Sequence changes in a 71-residue minibinder against bacterial L-threonylcarbamoyladenylate synthase

The target was L-threonylcarbamoyladenylate synthase from Bacteria, an enzyme that takes part in making a modified nucleoside found in many tRNAs. The chain modelled here may be one domain of the full protein. Target sequence: MITLNYPFPEEEWGRNFDLTARICRQGGILIYPTETFYAIGGHALNAALGHRLSLIKHRPAGKTFPTLCGSLAATRSLIGLWPEPARRLARKYWPGPLTMILPGRPGLPDSIRDQNGGIAVRWSSHPLLNELAKFFSGPLISTSANLSNHPPTATTAKLDPELLAQADLLLIADNPEPPPQPSTIIDARVDPPLLVRRGSLEISETGSSTIV

The binder was a small helical protein, and every change described below was made in it, not in the target. Starting binder sequence: MRDNLSEEEIEEIMAKQPREVRKAYRRFREAFAAGDDDEALAAIEEMRRAMKFGDRRLNLAIIILELELLR

Predicted complex (target, then binder):
């Protein structure tokens, strides 16, 4: 496993992000920070990577992973038609800890697109991820870097050794004061949007019904 | 909520940038006003390429401009 500490020394930025992008393109497993908690994932369009992660996480058949974008190009690889509520929420709350369920393009891997065509997308505000977008324009799988039923973490000291053993790259940017909650999840395929999971953002634009 | 920047704050950030970033920003403003989303996105990518690593405020400004293309 390769380990990189962010922020990088100035002379290493190009090399370290180029290495990270290469690992992503090759279907490698990353453990990386977000503005909430450490994520485990990799290139979201790589179906073989998605299957590897399902085994590592002991994910039930048919469950999908959320995704993370750092550019409009990455969002366009996932989403063809943007419902108006989704455009409004994106302009207001992204980059940030908002995950939206949106209509995914046909042909995406089953690891990220569910049986109803839904895909969960976030544009993280973490500076590492936003700078990575200069080198890797694809979306990332972004599931919490913990074993099932274990709490998420924002510090590497609390990462499970079993997960660390599975990763090809660890990007370290510990946050000693993480938010107490994960990202907020909104189903933006409907108007008004529906709150699916309460998280660190309070969203006033949701409908009167909650699916949670 | 995201860290937000007003139009005035974005103008202040851009005015302090090197020539390459300032030219790309003018390209963006012209393309955006013309409704040319492909050219506006090309200007975003040019700003991103010219940005110094670690400039968090410029990075946020670029992202906000990019998200305006979801109009």
């Amino acid at each position: 496993m390769i380990t990189l500490n962010y922020p990088f020394p100035e002379e290493e930025w190009g090399r370290n992000f180029d290495l990270t992008a290469r690992i992503c393109r090759q279907g490698g497993i990353l453990i990386y920070p977000t503005e909430t908690f450490y994520a485990i994932g990799g290139h979201a369009l790589n179906a073989a990577l998605g299957h590897r992660l399902s085994l590592i996480k002991h994910r039930p058949a048919g469950k999908t992973f959320p995704t993370l974008c750092g550019s409009l190009a990455a969002t366009r690889s996932l989403i063809g038609l943007w419902p108006e509520p989704a455009r409004r929420l994106a302009r207001k709350y992204w980059p940030g800890p908002l995950t939206m369920i949106l209509p995914g393009r046909p042909g995406l891997p089953d690891s990220i697109r569910d049986q109803n065509g839904g895909i969960a997308v976030r544009w993280s505000s973490h500076p590492l991820l936003n700078e990575l977008a200069k080198f890797f324009s694809g979306p990332l799988i972004s599931t919490s870097a913990n074993l099932s039923n274990h709490p998420p973490t924002a510090t590497t000291a609390k990462l499970d050794p079993e997960l660390l053993a599975q990763a090809d790259l660890l990007l370290i940017a510990d946050n000693p004061e993480p938010p107490p909650q994960p990202s907020t999840i909104i189903d933006a395929r409907v108007d008004p949007p529906l709150l699916v999971r309460r998280g660190s953002l309070e969203i006033s634009e949701t409908g009167s019904s909650t699916i949670v | 909520m995201r860290d937000n920047l007003s139009e005035e704050e974005i103008e202040e950030i851009m005015a302090k940038q090197p020539r390459e970033v300032r030219k790309a920003y003018r390209r963006f403003r012209e393309a955006f006003a013309a409704g040319d989303d492909d050219e506006a996105l090309a200007a975003i990518e040019e700003m991103r390429r010219a940005m110094k690593f670690g400039d968090r405020r410029l990075n946020l400004a670029i992202i906000i401009l990019e998200l305006e293309l979801l109009r």

The structures, and the direction of every change in binding, were computed and have not been confirmed by measurement. Each mutant was compared with the current lead, meaning the best design up to that point.

The target site combined greasy, aromatic and charged surfaces. One part held L72, A73, R76, W82, R87, A90, R91, W94 and P95, with W123 on a neighbouring strand. Another held P127, N130, E131, A133 and K134, and a third held F8, P9, E10 and W13. In the starting model, helix 4 of the binder placed I63, E66, L67 and L70 against the first part. R48 on helix 3 and M51 in the following loop lay near the target's K134, while F53 in the same loop touched W13, K134 and F135. At the N-terminus, R2 bonded to the backbone of the target's R91 and W94.

The first mutant was G54Q/R56A, in the loop before helix 4 and at the start of that helix. Its grip on the target was predicted to be no tighter or looser than before. G54 had made a backbone hydrogen bond to the target's E131, and Q54 kept only a marginal contact there. R56 had rested on P127, and A56 touched nothing consistently. The likely reason for the small effect is that both contacts were peripheral. The current lead was unchanged.

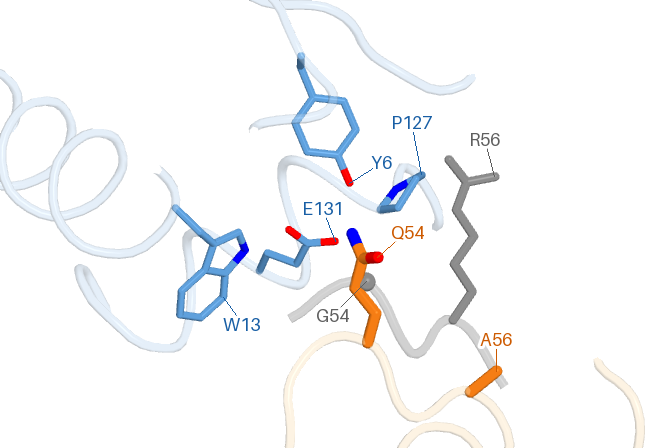
Close-up of G54Q/R56A near target residues Y6, W13, P127 and E131, with old side chains in gray, new ones in orange and the target in blue. Throughout, dashed lines are the polar contacts of just the one model drawn; the description keeps to bonds found in a majority of the models.

The next mutant changed the loop residue F53 to proline. With F53P, the overall complex was predicted to be just as tightly bound. The phenylalanine had touched the target's W13, K134 and F135, whereas P53 kept only W13. Retaining that one greasy contact may have been enough in this background. The change was not carried forward.

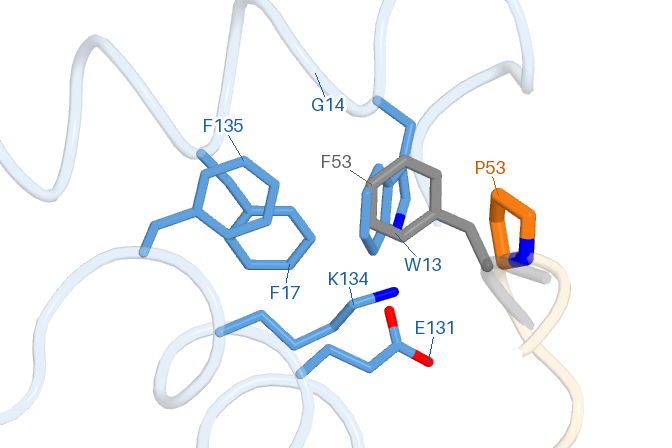
Close-up of F53P with target residues W13, G14, F17, E131, K134 and F135.

F53I/I63M joined a loop change to one in the middle of helix 4. Judged against the current lead, its hold on the target was predicted to be looser. I53 kept W13 but lost K134 and F135, and M63 kept P95 and N130 but lost W123. Elsewhere, M51 lost its backbone hydrogen bond to K134. The contacts do not clearly explain the loss, since F53P had left the same contact at position 53 at no predicted cost, and the two changes cannot be separated. The lead stood.

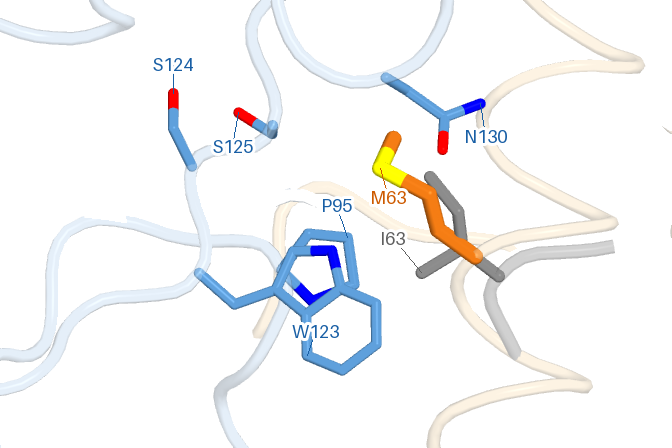
Close-up of I63M with target residues P95, W123, S124, S125 and N130.

R2Q/F53M altered the N-terminal segment and the same loop position. The outcome for engagement of the target was a predicted loss. R2 had bonded through its side chain to the backbone of R91 and W94 and rested on Y93, W94 and P95, while Q2 kept only the bond to R91. M53 still touched W13 and F135. Glutamine is shorter than arginine and uncharged, which may account for its reduced reach, although the share owed to F53M is unknown. Neither change was kept.

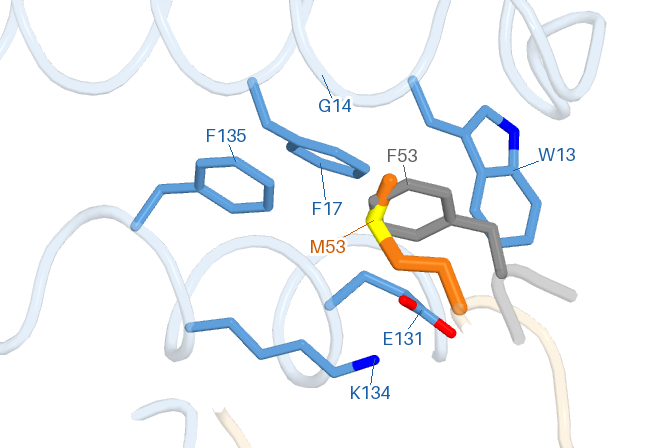
Close-up of F53M with target residues W13, G14, F17, E131, K134 and F135.

R48Y/M51D changed two neighbours of the target's K134. The mutant's grip on the target was predicted to be much looser than before. R48 had lain against K134 and M51 had made a backbone hydrogen bond to it, but Y48 and D51 each had only marginal contact. An aspartate near a lysine might look favourable on charge alone, yet no salt bridge formed in the model. The unchanged F53 also lost W13, K134 and F135, and that loss of aromatic contact probably contributed. The lead was retained.

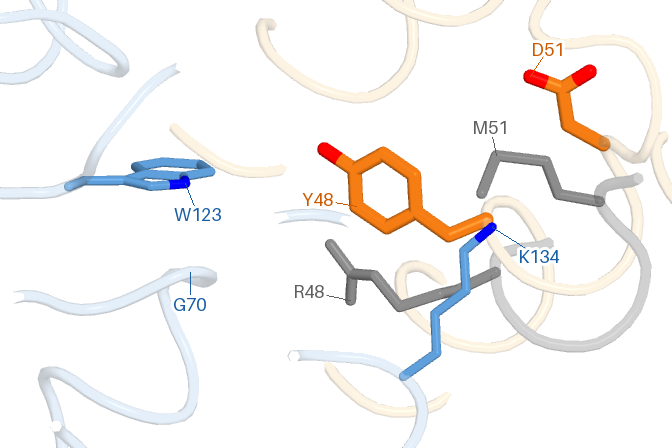
Close-up of R48Y/M51D with target residues G70, W123 and K134.

N59R was a single change on helix 4, facing the target's N130 and E131. With N59R, the overall complex was predicted to be more tightly bound. N59 had made only slight contact with those two residues, whereas R59 lay against both and formed a salt bridge with E131. R56 lost P127, and I63 lost W123 and N130, keeping P95. The inference is that pairing opposite charges outweighed these losses. N59R was carried forward, and the mutant became the current lead.

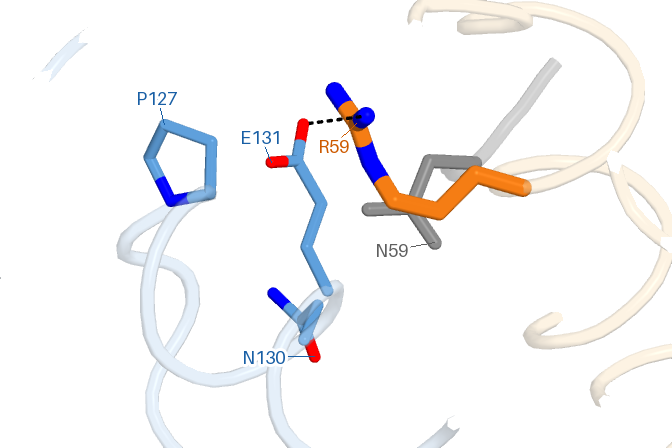
Close-up of N59R with target residues P127, N130 and E131.

D3F/L70F was then built on that lead, with one change in the N-terminal loop and one near the end of helix 4. Judged against the current lead, its hold on the target was predicted to be firmer. D3 had made no consistent contact, and F3 rested on the target's P95. L70 had touched L72 and W82, while F70 touched those two and also R87, A90, R91, W94 and W123, keeping its backbone hydrogen bond to R91. Larger aromatic side chains probably suited this greasy, tryptophan-rich surface, but the gain belongs to the pair. Both changes were carried forward alongside N59R.

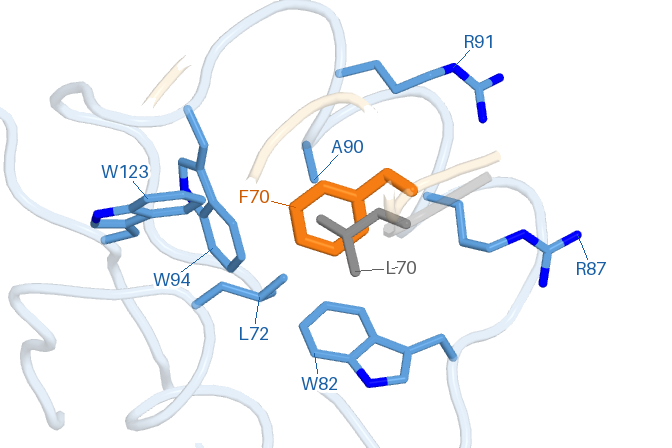
Close-up of L70F with target residues L72, W82, R87, A90, R91, W94 and W123.

I63Q replaced a greasy residue on helix 4 with a polar one. The outcome of I63Q for engagement of the target was a predicted loss. Both the isoleucine and the glutamine touched P95, and R59 even gained a hydrogen bond to N130. The contact count therefore hides the difference, which may lie in the poorer match of a polar side chain to proline. I63 stayed.

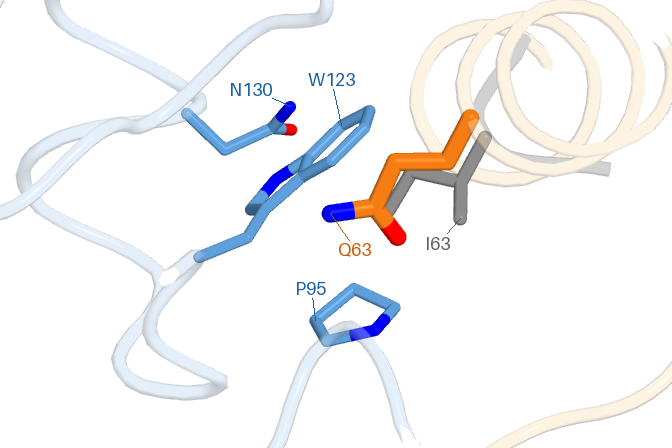
Close-up of I63Q with target residues P95, W123 and N130.

F53P was tried again, now in the improved background. The mutant's grip on the target was predicted to be much looser than before. In this lead F53 touched the target's P9, E10 and W13, a different set from that in the starting model. With P53 the model could not settle on a reliable placement, so no new contacts can be read. Loss of the aromatic ring beside W13 is a plausible cause. The same change had been neutral earlier, which shows how far its effect depended on the background. F53 was retained.

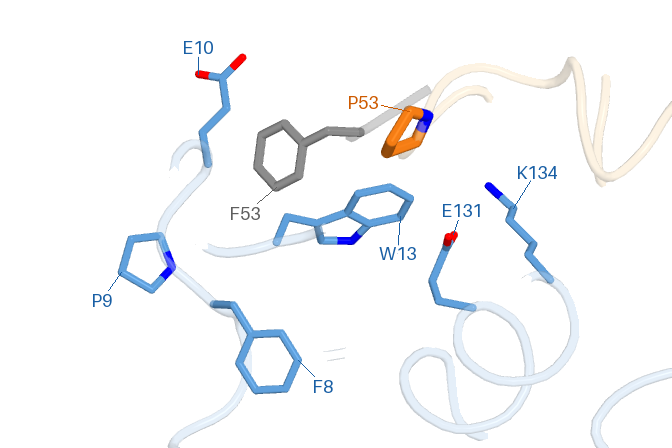
Close-up of F53P with target residues F8, P9, E10, W13, E131 and K134.

M51A shortened the side chain in the loop after helix 3. With M51A, the overall complex was predicted to be much more loosely bound. M51 had made a backbone hydrogen bond to K134, and A51 made no lasting contact. R49 also lost its backbone hydrogen bond to K134, and F53 lost E10. Since a backbone bond does not require a particular side chain, the smaller alanine may have acted indirectly, by seating the loop less well. M51 was kept.

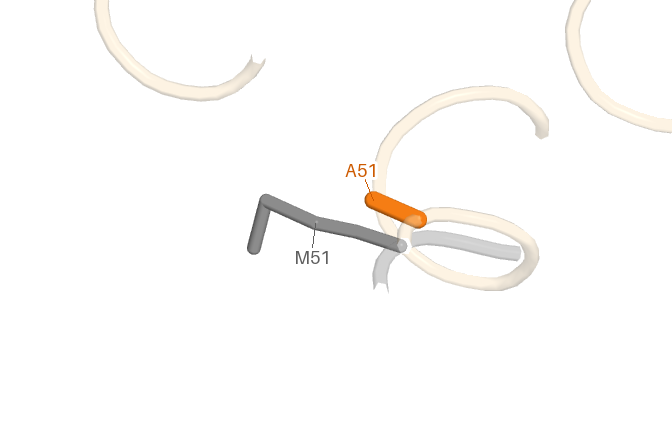
Close-up of M51A, with the old binder laid onto the new pose and no target residue close enough to be drawn.

E66I/L67W changed adjacent residues on helix 4. Judged against the current lead, its hold on the target was predicted to be much looser. E66 had used its side chain to bond to the backbone of L72 while touching L72 and W123, and L67 had rested on P95. No trustworthy arrangement of the mutant on the target emerged. Isoleucine cannot make the hydrogen bond that E66 made, a likely part of the cost, but the bulkier W67 may also have contributed. The lead was unchanged.

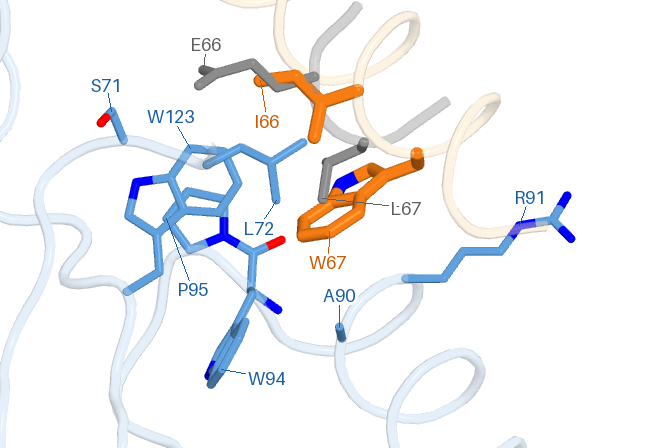
Close-up of E66I/L67W with target residues S71, L72, A90, R91, W94, P95 and W123.

K16G/F53P paired a change on helix 1 with the proline already described. The outcome for engagement of the target was a large predicted loss. K16 had made no consistent target contact, while F53 had touched P9, E10 and W13. The docked position was again too uncertain to interpret. F53P alone had given a loss of similar size in this lead, so nothing further can be assigned to K16G. Neither change was adopted.

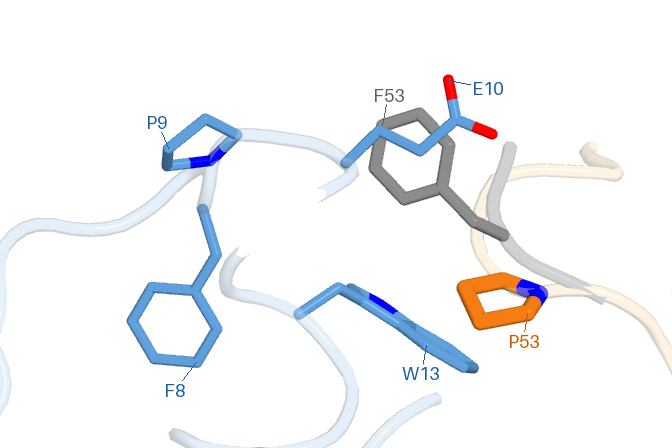
Close-up of F53P, with the mutant laid onto the earlier design's pose, and target residues F8, P9, E10 and W13.

R48K was a conservative change on helix 3. The mutant's grip on the target was predicted to be much looser than before. R48 had rested on the target's A133 and K134, and with K48 the model lost a dependable placement. Charge does not explain this, because both side chains are positive. Arginine's larger, flatter end group may have covered the surface better, though the size of the loss remains surprising. R48 was retained.

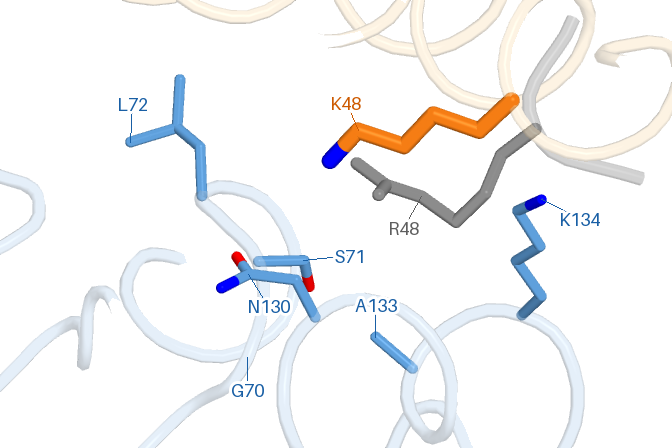
Close-up of R48K with target residues G70, S71, L72, N130, A133 and K134.

E66L/F70I returned to helix 4. With these changes, the overall complex was predicted to be much more loosely bound. E66 had supplied its side-chain hydrogen bond to the backbone of L72, and F70 had its wide set of contacts from L72 to W123. The mutant's position on the target could not be modelled with confidence. Loss of a hydrogen-bonding group and of an aromatic ring would both be expected to hurt, but their shares are unknown. The lead stood.

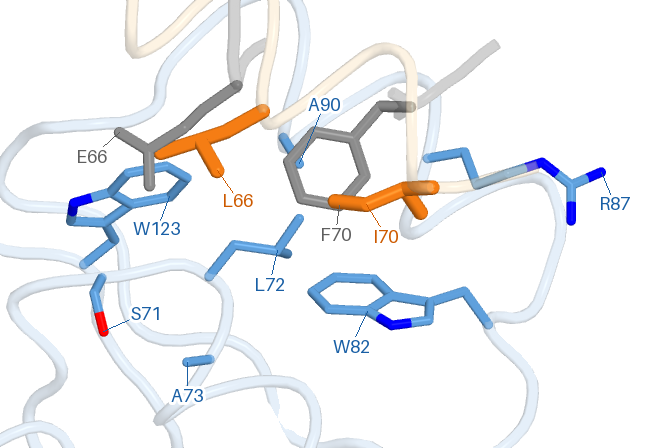
Close-up of E66L/F70I with target residues S71, L72, A73, W82, R87, A90 and W123.

R29K lay on helix 2, away from the target. Judged against the current lead, its hold on the target was predicted to be neither firmer nor looser. Neither R29 nor K29 made a consistent target contact, and the positive charge was preserved, which fits the absence of an effect. R29 remained.

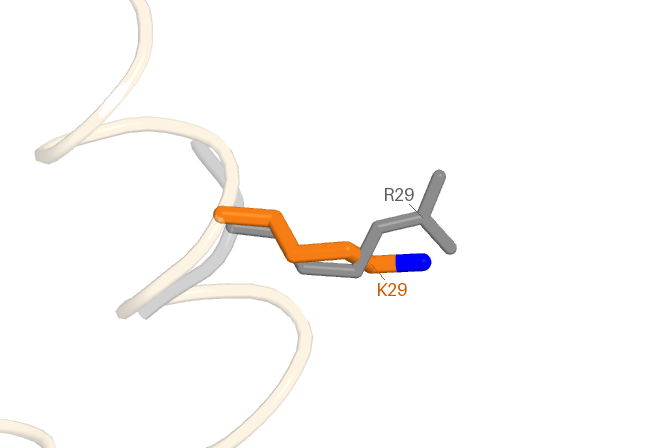
Close-up of R29K, with no target residue close enough to be drawn.

M51A/F53P combined two loop changes already seen singly in this lead. The outcome for engagement of the target was a large predicted loss. M51 had held K134 through its backbone, and F53 had touched P9, E10 and W13. No dependable pose was obtained for the pair. Each change alone had brought a large predicted loss, so this result was in keeping with both. Neither was carried forward.

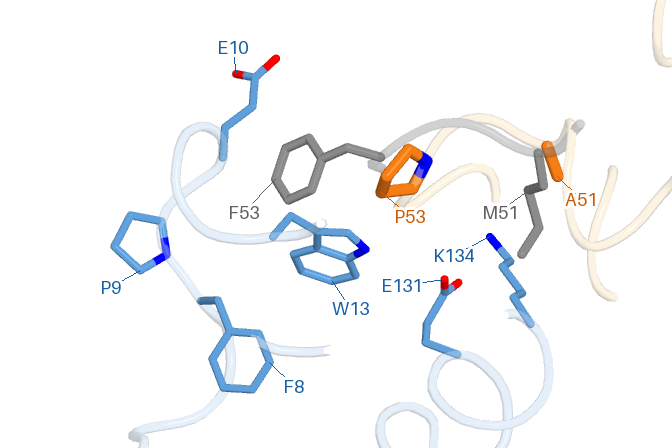
Close-up of M51A/F53P with target residues F8, P9, E10, W13, E131 and K134.

The best design overall was the starting binder carrying D3F, N59R and L70F, predicted to bind far more tightly than the start. Its sequence: MRFNLSEEEIEEIMAKQPREVRKAYRRFREAFAAGDDDEALAAIEEMRRAMKFGDRRLRLAIIILELELFR

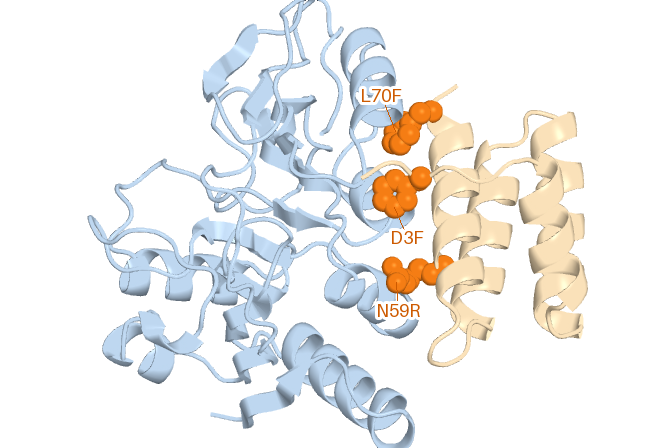
The whole final complex, with the target in pale blue, the binder in pale orange and the side chains that differ from the start as orange spheres.

Taken together, the predictions favor a binder that meets this target with a largely greasy helix 4, a few well-placed polar groups and a carefully preserved loop. Position 70 appears to want a large aromatic side chain among L72, W82, R87, A90, R91, W94 and W123, although both changes there came with partners. Position 63 favors a greasy side chain against P95, and glutamine is best avoided. E66 is worth keeping for its bond to the backbone of L72, with the caution that its replacements were never tested alone. At position 59, a positive side chain facing E131 was favored, although that salt bridge is not among the contacts of the final model.

At position 48 arginine was favored over lysine. Methionine at 51 and phenylalanine at 53 are best left in place in the final background, even though proline at 53 was tolerated in the starting one. An aromatic residue at position 3 can reach P95, but its separate value is untested. Position 29, far from the target, seems free to vary between arginine and lysine.